User: How does this 73-residue minibinder sit on its target, peptidyl-tRNA hydrolase?

Target: MKARGRCFRYKQVIVVRGDIEMSRGKIAAQVAHAACEAFENARKMVPDIWRAWREEGSKKVVLVAGEKELLEIYEKAGLLGIPRALIRDAGLTELPPGTLTAVAIGPYYDEEIDKITGNLRPLK

Starting binder: MNFFDLDALASMSPDEILQAVAEYFDSQDSDEDFSENDLQLLFAVGDLVAAKLAGDEELFEEAKEEIRELLNQ

A model of the two together, with the target as the first chain:
Amino acid sequence: MKARGRCFRYKQVIVVRGDIEMSRGKIAAQVAHAACEAFENARKMVPDIWRAWREEGSKKVVLVAGEKELLEIYEKAGLLGIPRALIRDAGLTELPPGTLTAVAIGPYYDEEIDKITGNLRPLK
Amino acid sequence: MNFFDLDALASMSPDEILQAVAEYFDSQDSDEDFSENDLQLLFAVGDLVAAKLAGDEELFEEAKEEIRELLNQ
């Protein structure tokens, strides 16, 4: 069922590195990977929230930030009990192995996610 | 669209599926922003991989159908 209103109570946010060069395909794969891991972690950690988010239409948002912001987001989500995932890519051509590429948080309450990610700009 | 063989998705590993989506987007014109349709496709692929890892056949079929619809736009 599609979402029934314009106000969403829940969302998942994926934050991708914007300060390094990645191809469109690499960005796509990293975003999908991060979303998948956070999705599965939420299903285990907060199954009632996960189900409500799915019933609401599974709202997802992709934002852009630097390495420091990704790590801070990951740490804050952990302290607050918010489902999360951290993706490192071993295969980027010009970057060291294990380069941090994306962090996902949620699904969780929209307002709690906003406290962590509220000023980041969307992926273009 | 030959980058997503929907009949083969069930037999592909998570890494193979993520690689296929990377190849799909790398085959497009590099100047384009991610459209809303592009983002929905990424999200559906993520759901499909999550469903595969969890053994959730209902979610898997839902995600596969969404991918099919998005690829036909």

Advisor: All structures and binding outcomes here are computed, not measured. The binder's second and third helices lie against a helical stretch of the target, covering its A28, A29, V31, A32 and C36 with nonpolar side chains. The loop between them reaches the target's R24 and its last residues, L123 and K124. Acidic binder residues form salt bridges with target R24, R54 and K60.

User: Take that design as the current lead. Its D29 grazes target R24, F34 rests against target R24, I27 and L123, and F43 against target K60 and V62. Which should bind more tightly, the lead or a variant with D29A, F34Y and F43R?

Advisor: The lead, by a large predicted margin. Binder A29 has no stable contact. Y34 keeps its neighbours and hydrogen-bonds to the backbone of target R24, while the new arginine loses target V62. A positive charge beside target K60 may be costly, as may a hydroxyl in a nonpolar site, but their effects cannot be separated.

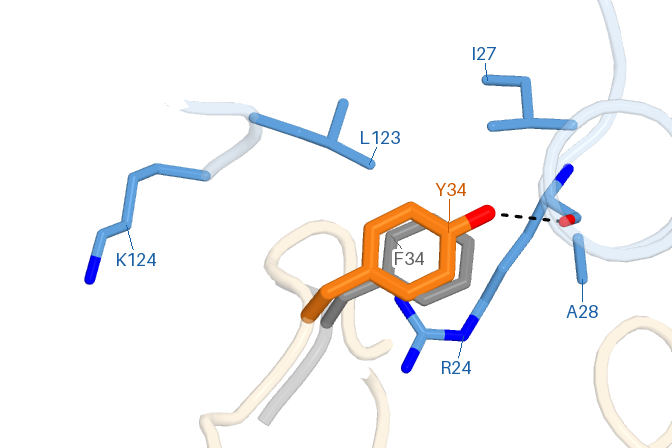
F34Y, with the old side chain in gray, the new one in orange, and target R24, I27, L123 and K124 in blue. The close-ups each come from a single predicted structure, whose polar contacts are dashed; the text counts only contacts that most of the models share.

User: Binder F25 lies against target R24 and A28. With F25I, would the binder hold on more firmly?

Advisor: No, less firmly, according to the prediction. I25 touches target R24 and G25 but not A28, and binder V21 loses target A29. The shorter, branched side chain probably covers this patch less well here.

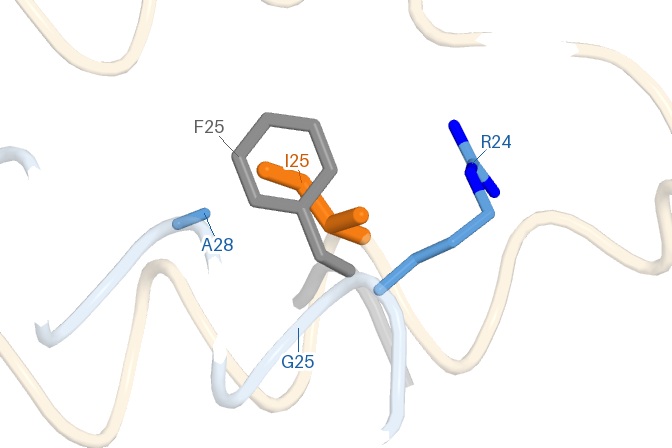
F25I beside target R24, G25 and A28.

User: Suppose the lead acquires F34T, replacing the ring that meets target R24, I27 and L123. Which way would binding move?

Advisor: Sharply downward, the prediction says. T34 only brushes target R24, L123 and K124. Binder L42 gains target A32, while V21 loses target A29. Threonine is probably too small and polar to fill the ring's place.

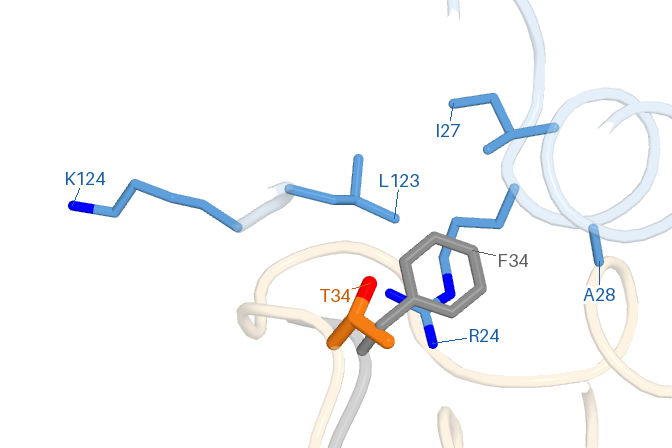
F34T among target R24, I27, L123 and K124.

User: Binder P14 has no lasting contact, V49 touches target C36, and A54 just reaches target E40 and R43. Summarise the consequence of P14Q, V49L and A54N together.

Advisor: Enhanced predicted binding, so this variant becomes the current lead. Q14 hydrogen-bonds to target H33, L49 stays on target C36, and N54 lies against target E40 and R43, hydrogen-bonding to E40. Among other shifts, binder E62 loses its salt bridge to target R54. The new amides plausibly help by pairing with polar neighbours, though no single replacement can take the credit.

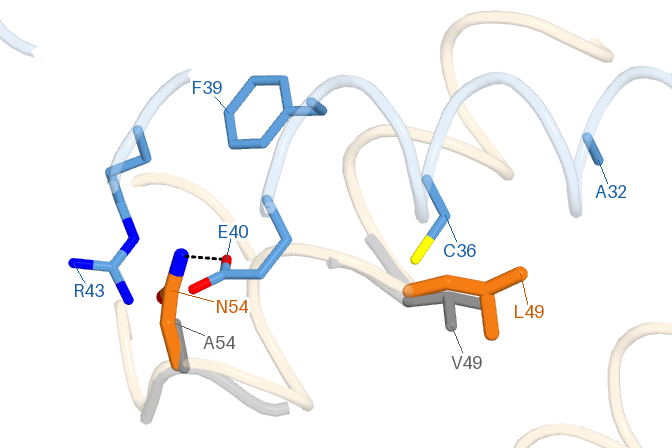
A54N and V49L near target C36, F39, E40 and R43.

User: Binder D26 hydrogen-bonds to target S23 and the backbone of G25. Is D26E likely to harm binding?

Advisor: No, it is predicted to be neutral, and the lead keeps D26. Glutamate makes the same hydrogen bonds, suggesting that either length can place a carboxylate here.

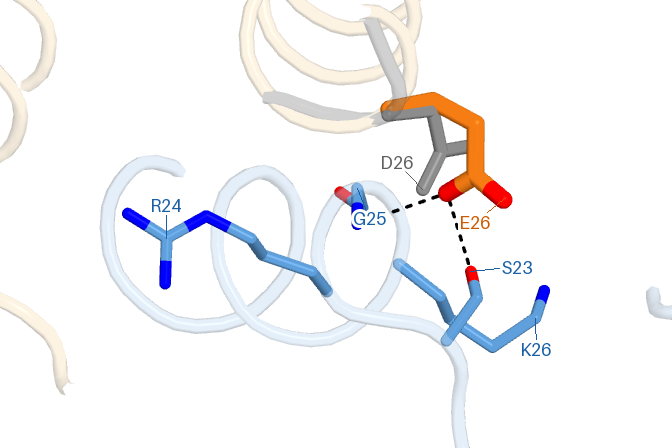
D26E beside target S23, R24, G25 and K26.

User: Binder S11 makes no stable contact, G46 skims target A32 and C36, and L59 meets target F39 and R54. Which binds more tightly, the lead or a variant with S11E, G46A and L59F?

Advisor: Neither; they are predicted to be equivalent, so the lead stays. E11 finds no partner, A46 settles on target A32, and F59 keeps the leucine's neighbours. Binder V45 loses target A32 and F34 loses packing against target K124, so gains and losses may cancel.

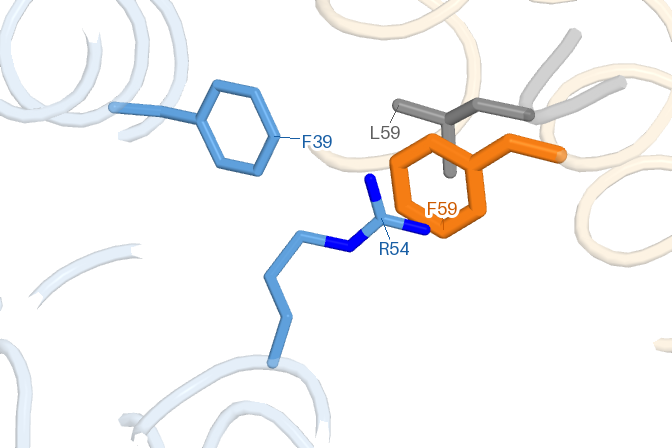
L59F beside target F39 and R54.

User: Binder F25 covers target R24 and A28, D33 touches target K124, and D38 forms a salt bridge with R24. Would F25E, D33Y and D38Q give a firmer hold?

Advisor: No, the modelled hold is weaker. E25 keeps the ring's neighbours and gains a salt bridge to target R24, Y33 stays on target K124, and Q38 offers R24 a neutral hydrogen bond. Binder Q28 loses its hydrogen bond to R24, and F34 its backbone bond to K124. The new salt bridge may not repay the disruption of this network.

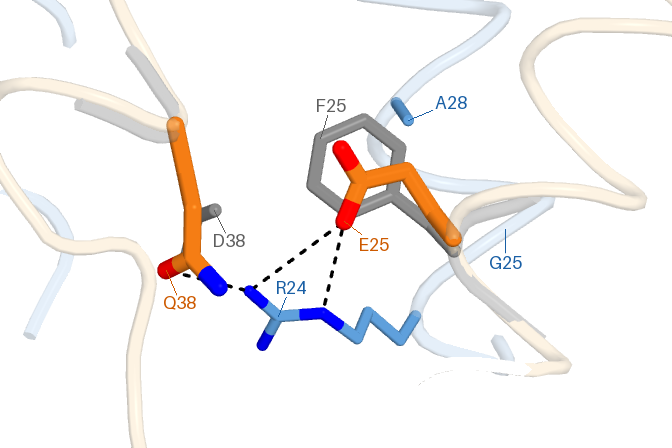
F25E and D38Q near target R24, G25 and A28.

User: If the lead acquires L59F alone, where leucine touches target F39 and R54, which way would binding move?

Advisor: Probably nowhere; predicted binding stays flat and L59 remains. F59 meets the same residues, and binder N54 gains a hydrogen bond to target R43. Leucine apparently supplies enough nonpolar surface already.

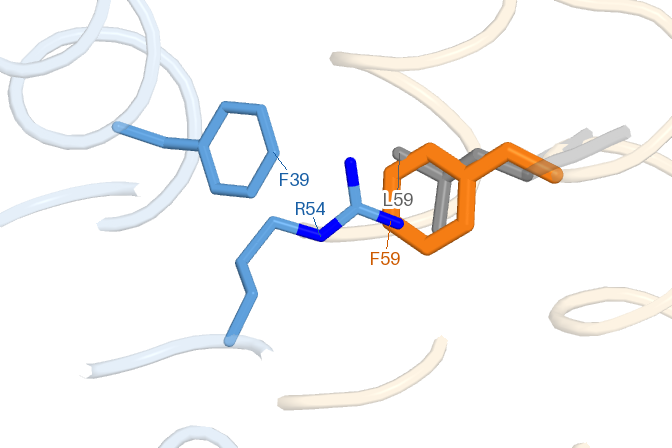
L59F against target F39 and R54.

User: Binder L42 sits on target A28 and V31. Summarise the consequence of L42I.

Advisor: Stronger computed binding, and I42 joins the current lead. It keeps those contacts and adds target A32, while binder V21 shifts from target A28 to A29. Isoleucine is the same size as leucine but branches nearer the backbone, which probably fits these small side chains more closely.

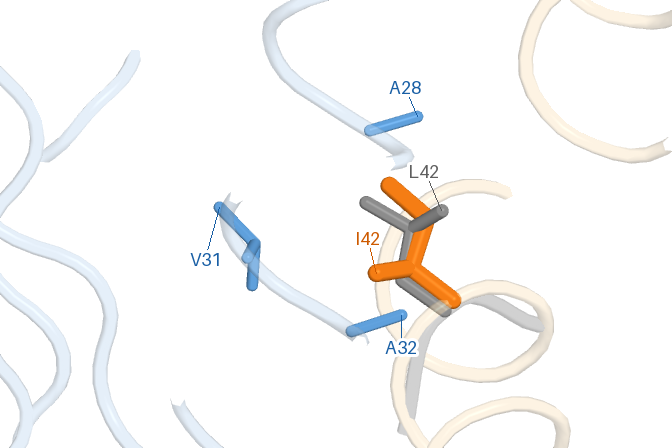
L42I against target A28, V31 and A32.

User: Binder F43 rests on target K60 and V62. Is F43Y likely to be harmful?

Advisor: No, the prediction is neutral, and F43 stays. Tyrosine covers the same strand residues, so the ring seems to do the work while the hydroxyl is tolerated.

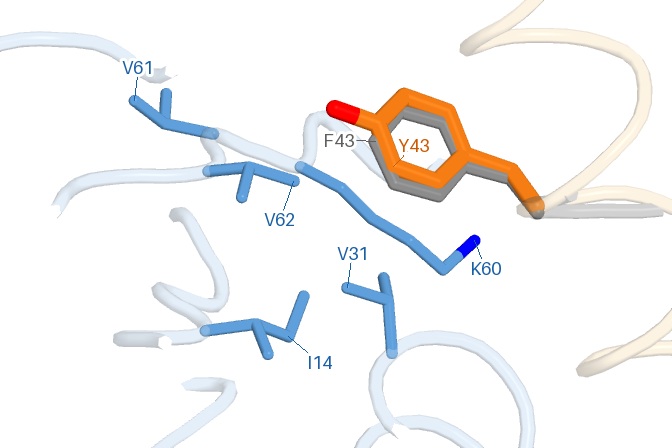
F43Y near target I14, V31, K60 and V62.

User: Binder F4 has no regular partner, V21 touches target A29, and D33 touches target K124. Compare the lead with a variant carrying F4R, V21L and D33E: which binds more tightly?

Advisor: Neither, in the prediction, so the lead is unchanged. R4 remains unengaged, L21 moves to target A28, E33 stays on target K124, and binder V45 loses target A32. Packing seems to be redistributed without improving.

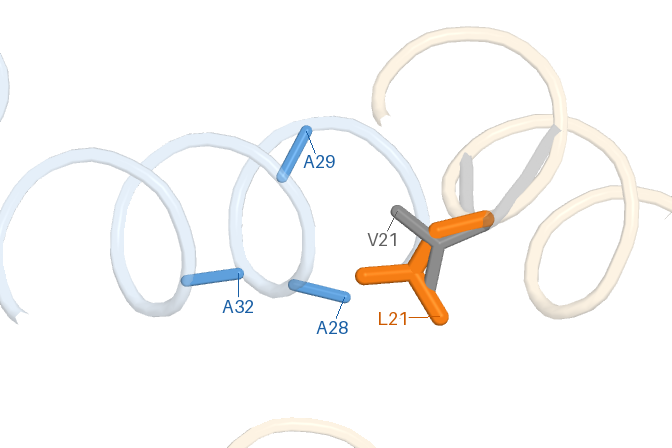
V21L beside target A28, A29 and A32.

User: D33K reverses the charge of the binder residue touching target K124. Would the binder hold on more firmly?

Advisor: No, it is expected to hold about as before, and D33 stays. K33 still touches K124, and its backbone hydrogen-bonds to target R24. Charge appears to matter little at this position.

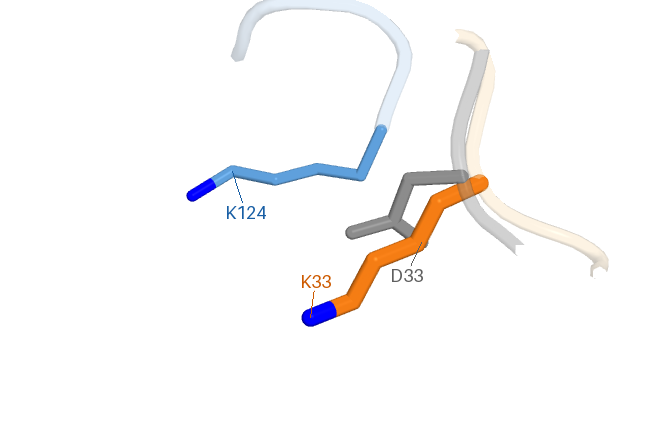
D33K beside target K124.

User: Binder F34 now contacts target R24, I27, L123 and K124, with a backbone hydrogen bond to K124. F43 meets target K60 and V62, and A50 meets target F39 and E40. Where would F34W, F43Y and A50L move binding?

Advisor: Far downward, as modelled. All three keep their contacts, and W34 adds target A28. Binder N54 gains a hydrogen bond to target R43 but loses packing on E40, and L59 loses target F39. These contacts hardly explain so large a drop. Since F43Y alone looks neutral, crowding by W34 or L50 is a reasonable guess.

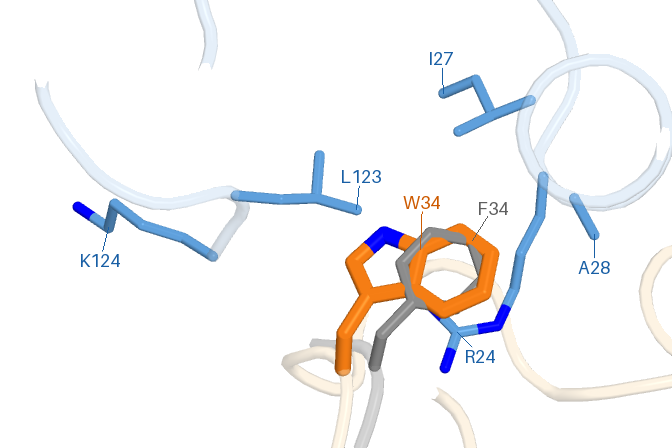
F34W among target R24, I27, A28, L123 and K124.

User: Binder Q14 hydrogen-bonds to target H33, F34 sits among target R24, I27, L123 and K124, and I42 covers target A28, V31 and A32. Summarise the consequence of Q14N, F34I and I42L.

Advisor: Reduced predicted binding. N14 has no stable contact, I34 keeps only target I27 and L123, and L42 gives up target A32. New contacts elsewhere, including binder L39 on target V62, apparently fail to compensate. Undoing L42I probably contributes, and the shorter side chains at 14 and 34 may too.

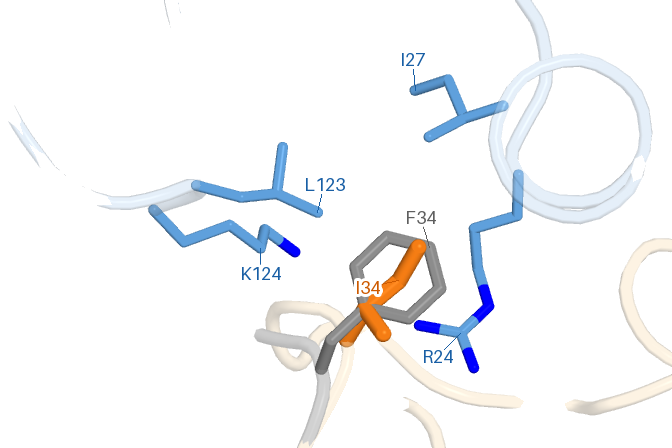
F34I among target R24, I27, L123 and K124.

User: Binder I42 lies on target A28, V31 and A32, F43 on target K60 and V62, and D47 forms a salt bridge with K60. Are I42T, F43Y and D47L together likely to be harmful?

Advisor: Yes, the predicted harm is large. T42 loses target A32, Y43 adds target V31, and L47 trades the salt bridge for contact with target F39. With F43Y neutral alone, the likely causes are polar threonine on a nonpolar patch, the lost charge pair, or both.

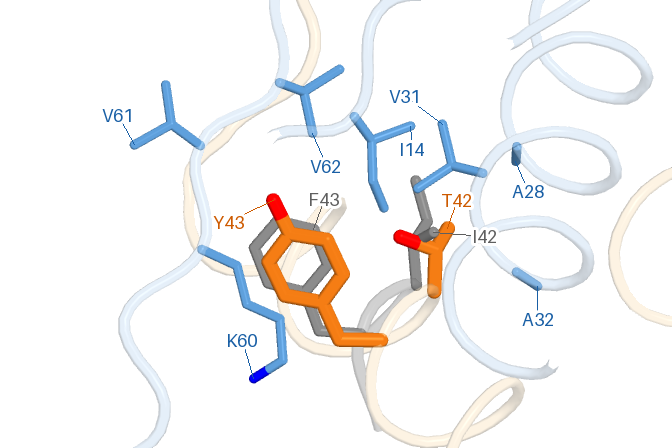
F43Y and I42T near target A28, V31, A32, K60 and V62.

User: Binder F25 still touches target R24 and A28. Would F25I give the current lead a firmer hold?

Advisor: No, the computed hold is about the same, and F25 stays. I25 touches target R24, G25 and A28, although binder V21 loses target A29 and Q28 its hydrogen bond to target R24. Keeping A28 may explain why a replacement that hurts the starting design is tolerated here.

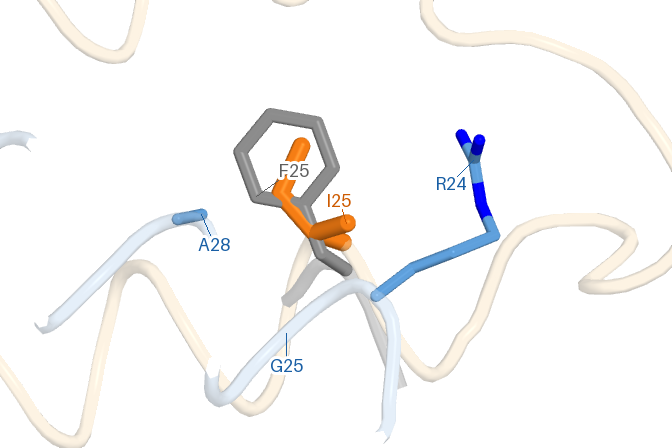
F25I against target R24, G25 and A28.

User: Which design is best overall?

Advisor: The one carrying P14Q, L42I, V49L and A54N. It is predicted to bind far better than the start, with a confidently modelled interface.

Final binder: MNFFDLDALASMSQDEILQAVAEYFDSQDSDEDFSENDLQLIFAVGDLLAAKLNGDEELFEEAKEEIRELLNQ

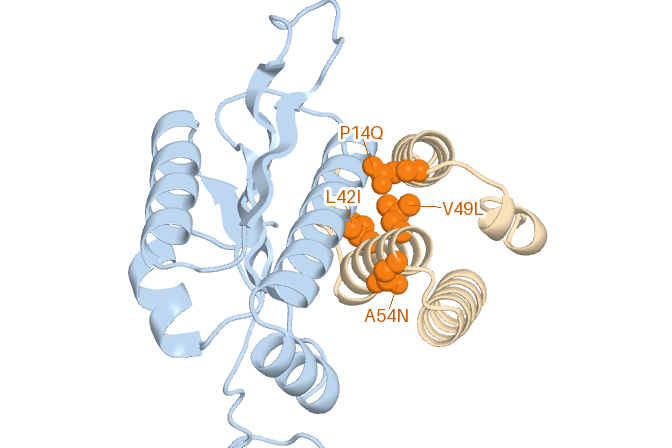
The final complex, with the target in pale blue, the binder in pale orange, and side chains that differ from the start as orange spheres.

User: What does this target want from a binder?

Advisor: The predictions favor closely fitted nonpolar side chains with polar partners around them. Binder position 34 does best with phenylalanine against target R24, I27, L123 and K124. Threonine there is very costly, and tyrosine, tryptophan and isoleucine each appear only in combinations that fare worse. Position 42 prefers isoleucine over leucine on target A28, V31 and A32. Position 43 accepts phenylalanine or tyrosine, while at 25 phenylalanine is more dependable than isoleucine.

Around that core, the predictions favor keeping binder D38 paired with target R24, D47 with target K60, and either acid at 26 beside target S23. Binder Q14, L49 and N54 help as a group, facing target H33, C36 and E40 respectively. Binder position 33 tolerates either charge, and 59 takes leucine or phenylalanine.

The combined replacements suggest avoiding arginine at binder position 43, threonine at 42, extra bulk at 50, and loss of the acids at 38 and 47, though none of these is tested alone.